Designing an antibody Fv against a cyanovirin-N domain protein

The target was a cyanovirin-N domain-containing protein from the fungal family Nectriaceae, and the sequence used may be just one domain of it. The site spread across strands, loops and helices, with a mixture of charged and nonpolar side chains.

Target sequence: MAFSQSSRNVRLENHTLYADCLEEDNKTWHPTQMDLDRVLGNIDGSFQWGKKAFSKSARNIALEGDSVLKASLENEVGTYGPNQQVNLDEHIANINGELKPYKIN

Starting Fv: VH: EVQLVQSGAEVKKPGSSVKVSCKASGGTSTFYEMSWVRQAPGQGLEWMGGIFLNFWFTNYAQKFQGRVTITADESTSTAYMELSSLRSEDTAVYYCARIPLTSSDDADSWGQGTLVTVSS VL: NFMLTQPHSVSESPGKTVTISCTRSSGNIGFSYVYWYQQRPGSAPTTVIYRNNKRPSGVPDRFSGSIDSSSNSASLTISGLKTEDEADYYCQSDDSATYISVFGGGTKLTVL

All structures were computed, and every verdict on binding was a prediction drawn from the modelled interface, with nothing measured. Numbering runs sequentially along each chain and follows no antibody scheme. Binder residues are marked VH or VL, and unmarked residues belong to the target. Each variant was built on and compared with the reference, meaning the best design so far.

1. VL Y33R ranked better than the starting design and became the reference. In CDR-L1, the tyrosine had hydrogen-bonded to Glu23 and lain against Glu23, His30 and Glu98. Arginine formed salt bridges with both glutamates, while keeping the His30 contact and a hydrogen bond to the Asn96 backbone. Placing a positive charge between two carboxylates probably outweighed the contacts that VL Arg51 lost with Asn96.

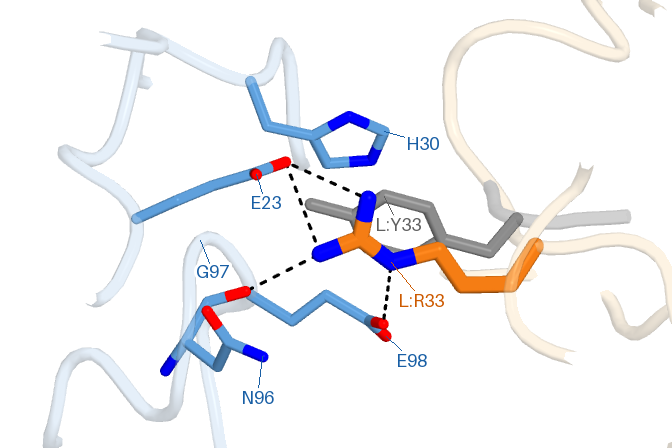
VL Y33R near Glu23, His30, Asn96 and Glu98, with the old side chain in gray, the new one in orange and target residues in blue. Dashes in these pictures mark polar contacts in a single prediction; only those that persist from model to model count as bonds in the text.

2. VH F57L/T102E ranked about level with the reference and was not kept. The smaller leucine in CDR-H2 still touched Pro101 but gave up the phenylalanine's contacts with Arg38 and Val39, apparently at little cost. In CDR-H3, both threonine and glutamate only grazed the target.

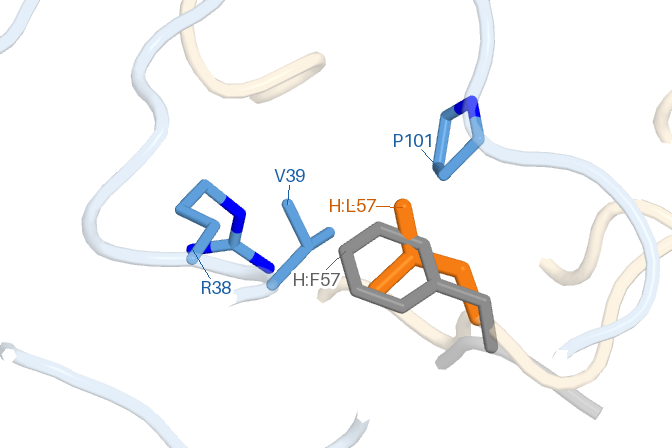
VH F57L with target Arg38, Val39 and Pro101.

3. With VH T58N/S103P and VL R33Y, the design ranked worse. Restoring tyrosine removed the salt bridges to Glu23 and Glu98. Proline, which has neither a hydroxyl nor a backbone NH, lost the hydrogen bonds that VH Ser103 in CDR-H3 had made to Glu24. Either loss could explain the drop, whereas VH Thr58 had merely brushed Arg38.

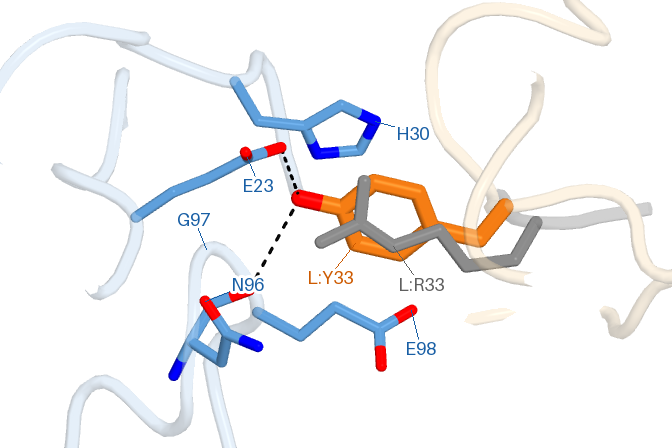
VL R33Y with target Glu23, His30, Asn96 and Glu98.

4. VH F55W left the ranking essentially unchanged, so the reference stood. Tryptophan in CDR-H2 stayed against Pro101 and Tyr102, lost Lys100 and gained a backbone hydrogen bond to Asn105. The larger ring seemed to offer an even trade.

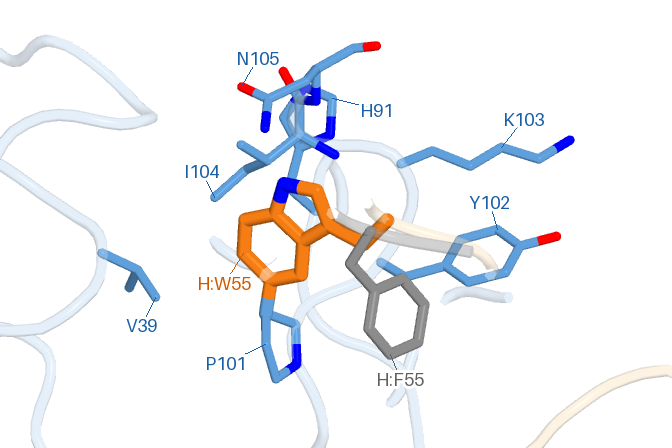
VH F55W with target Pro101, Tyr102, Lys103 and Asn105.

5. The variant VH F31Y/F57L with VL F31G ranked worse. The ring of VL Phe31 in CDR-L1 had covered Tyr18, Pro31, Thr32 and Gln33, a patch that glycine hardly reached. VH Leu57 made only faint contact, while VH Tyr31 in CDR-H1 still rested on Tyr102. Lost packing was a plausible cause, though no mutation was isolated.

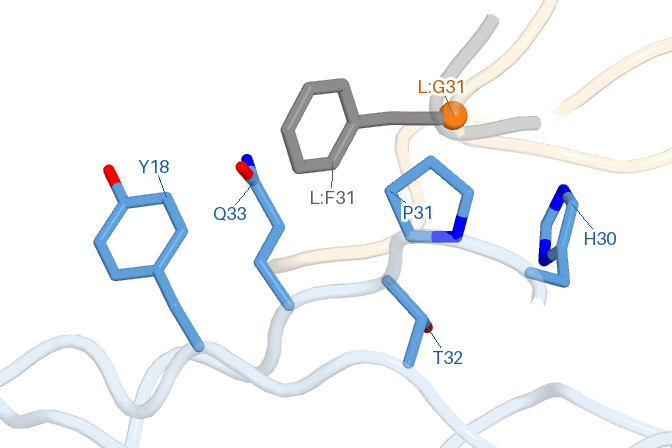
VL F31G with target Tyr18, Pro31, Thr32 and Gln33.

6. Combining VH F31Y/F57L with VL D94S gave a worse ranking. Serine in CDR-L3 removed a negative charge near Glu98, which should have eased repulsion. However, VH Tyr31 now scarcely met Tyr102, and VH Leu57 held only Pro101. Any electrostatic relief was apparently too small to offset the other changes.

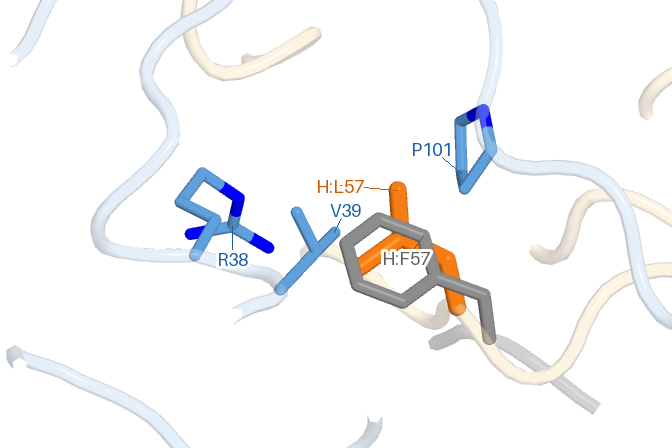
VH F57L beside target Arg38, Val39 and Pro101.

7. VH F31Y/T102S with VL F31T ranked worse. VH Ser102 gained a hydrogen bond to Glu24, but the ring at VH 31 moved from Tyr102 to Ile95, and VL Thr31 retained only Pro31 from the phenylalanine's patch. VH F31Y had now appeared in three worse variants, which made it a suspect, although it was never tested alone.

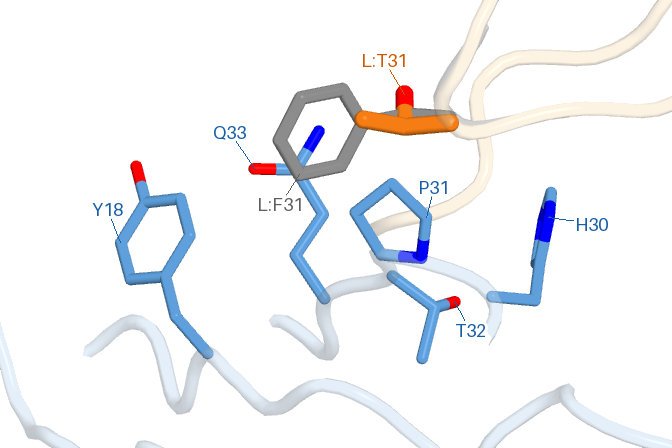
VL F31T with target Tyr18, Pro31, Thr32 and Gln33.

8. VH T58E made no real difference to the ranking and was set aside. A glutamate at this CDR-H2 position might have paired with Arg38, but like the threonine it barely reached that residue. Elsewhere, VH Phe31 lost its contact with Tyr102.

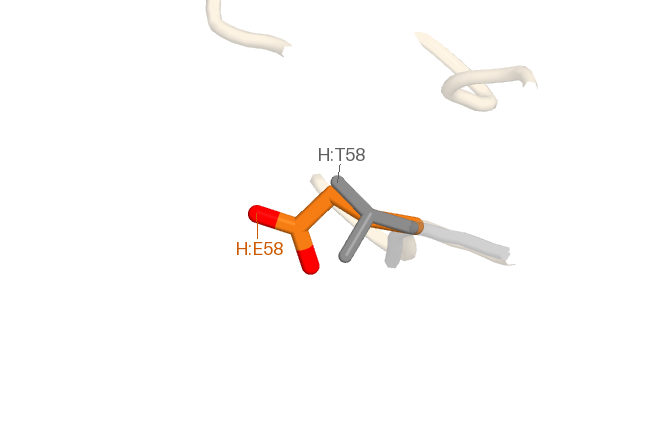
VH T58E, with no target residue near enough to be drawn.

9. For VH M34I/F57L with VL F31R, the ranking was about the same, and the reference stayed. Arginine kept the packing on Tyr18 and Pro31 and hydrogen-bonded to the Thr32 backbone, but it sat near the like charge of Arg11, so the effects may have cancelled. VH Leu57 again touched only Pro101, and neither residue at VH 34 made a lasting contact.

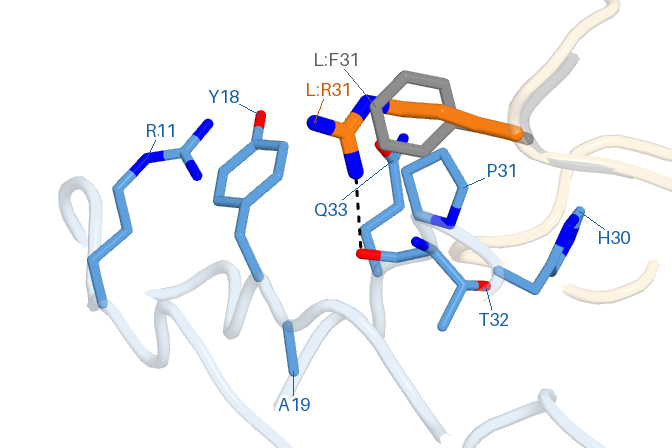
VL F31R with target Arg11, Tyr18, Pro31 and Thr32.

10. VH F55R/F57M with VL Y99L ranked worse. Arginine at VH 55 abandoned the phenylalanine's packing along Lys100, Pro101 and Tyr102, and methionine at VH 57 lost Arg38. In CDR-L3, leucine kept Pro101 but lost Lys100 and, lacking a hydroxyl, the hydrogen bond to the Leu99 backbone. Removing three aromatic rings around Pro101 probably hurt, but their shares could not be separated.

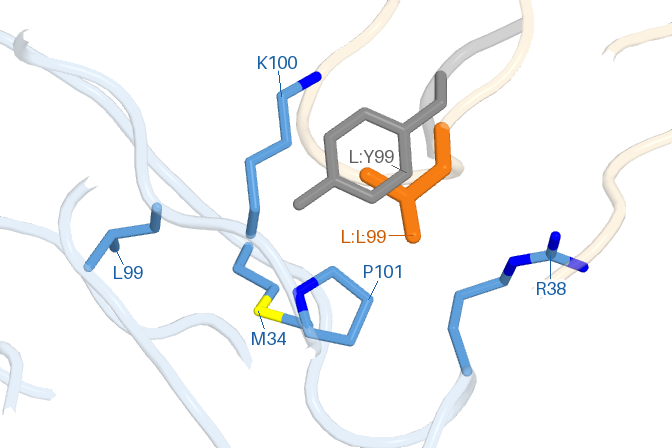
VL Y99L with target Leu99, Lys100 and Pro101.

11. VH F52A ranked on a par with the reference and was not adopted. Alanine lost the ring's contact with Lys100, while VL Thr98 gained a backbone hydrogen bond to Arg38. This particular CDR-H2 aromatic therefore appeared dispensable.

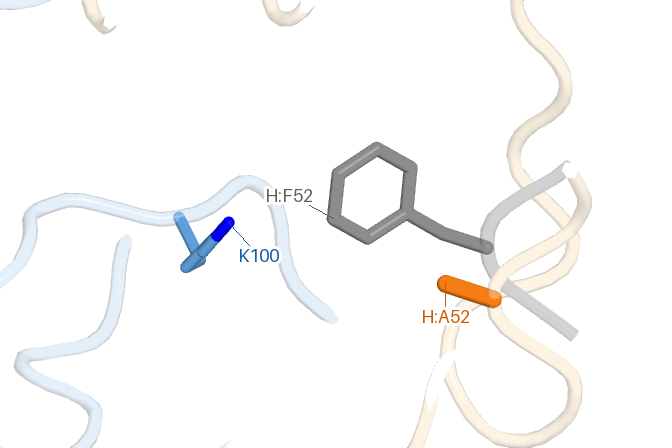
VH F52A with target Lys100.

12. VH F57L/T58E ranked better, and both mutations entered the reference. Leucine lay against Lys100 and Pro101, leaving Arg38 and Val39, and the glutamate still only skimmed Arg38. Nearby, VH Asn54 gained packing on Tyr102 and a backbone-to-backbone hydrogen bond with Lys103, and VH Trp56 met Trp49, although some CDR-L3 packing was lost. No earlier variant with either mutation had improved, so the pair may have acted together by reseating CDR-H2.

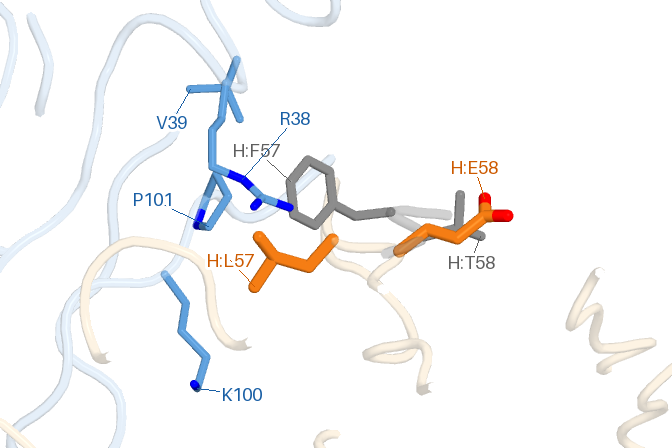
VH F57L/T58E with target Arg38, Val39, Lys100 and Pro101.

13. VH F52T with VL F31T/P56A ranked better and became the reference. The direct contacts did not explain this: VH Thr52 lost Lys100, VL Thr31 kept only Pro31, and VL 56 in CDR-L2 had no stable contact before or after. VL Arg51 gained a hydrogen bond to Asn96, perhaps through a small shift in fit, but VL Asp94 also came close to Glu98 again.

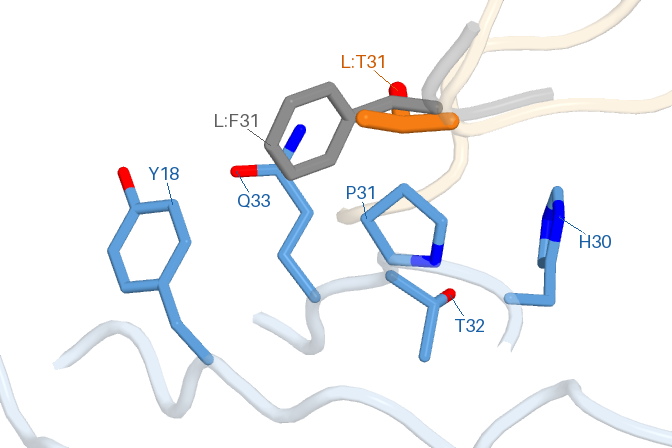
VL F31T beside target Tyr18, Pro31, Thr32 and Gln33.

14. With VH N54D/S103V and VL R33Y, the design ranked far worse. Tyrosine again forfeited the salt bridges to Glu23 and Glu98. VH Asp54 lost the packing on Tyr102 and the backbone bond with Lys103. VH Val103 kept its backbone bond to Glu24 but could not replace the one from the serine hydroxyl. Weakening three polar anchors at once probably accounted for the size of the fall.

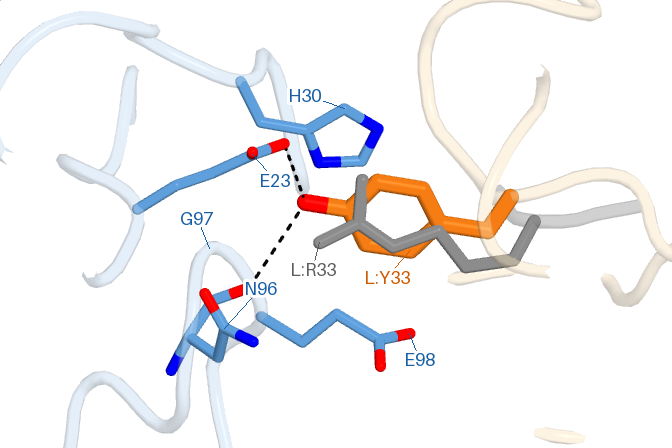
VL R33Y beside target Glu23, His30, Asn96 and Glu98.

15. VH N59D/L101H with VL S32T ranked far worse. This happened even though the hydrogen bond from VH Asn59 to Arg38 gave way to salt bridges with Arg38 and Lys52. Histidine in CDR-H3 touched Lys100 as leucine had, and VL 32 remained marginal. VH Phe55 lost Ile95 and Lys100, and VH Asn54 lost Tyr102. The more polar histidine may have disturbed this packing, but the contacts did not single out a cause.

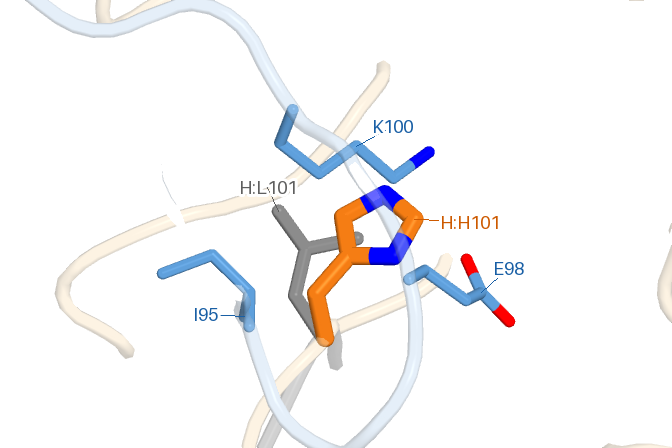
VH L101H with target Ile95, Glu98 and Lys100.

The best design overall was variant 13, carrying VH F52T/F57L/T58E and VL F31T/Y33R/P56A. It ranked far better than the start, and its interface was predicted with confidence.

Final Fv: VH: EVQLVQSGAEVKKPGSSVKVSCKASGGTSTFYEMSWVRQAPGQGLEWMGGITLNFWLENYAQKFQGRVTITADESTSTAYMELSSLRSEDTAVYYCARIPLTSSDDADSWGQGTLVTVSS VL: NFMLTQPHSVSESPGKTVTISCTRSSGNIGTSRVYWYQQRPGSAPTTVIYRNNKRASGVPDRFSGSIDSSSNSASLTISGLKTEDEADYYCQSDDSATYISVFGGGTKLTVL

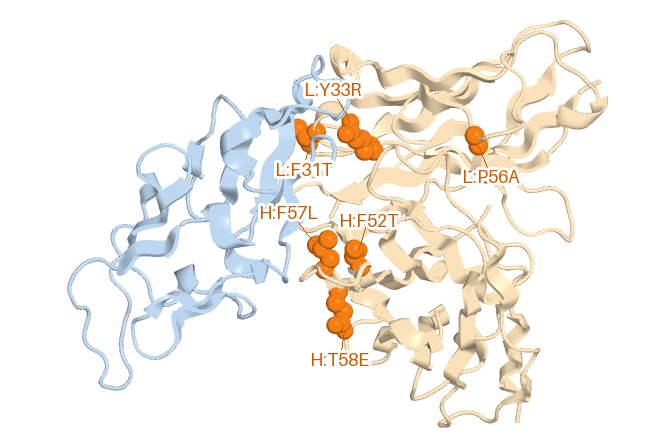
The final complex, with the target in pale blue, the binder in pale orange and the side chains changed from the start as orange spheres.

The predictions most clearly favored arginine at VL 33, bridging Glu23 and Glu98, the only improvement traced to a single mutation. They also favored nonpolar cover around Pro101 and Tyr102, supplied by VH Phe31, VH Trp56 and an aromatic ring at VH 55, with VH Leu57 helping when paired with VH Glu58. The best design kept hydrogen bonds from VH Ser103 to Glu24, VH Asn54 to Lys103, VH Asn59 to Arg38 and VL Tyr99 to Leu99. Large rings were not required at VH 52 or VL 31.

The predictions argued against returning to tyrosine at VL 33. On the weaker evidence of combined mutations, they also disfavored tyrosine at VH 31, proline or valine at VH 103, aspartate at VH 54 or VH 59, histidine at VH 101, and stripping several aromatics from around Pro101. Added salt bridges did not guarantee better predicted binding when neighboring packing was lost.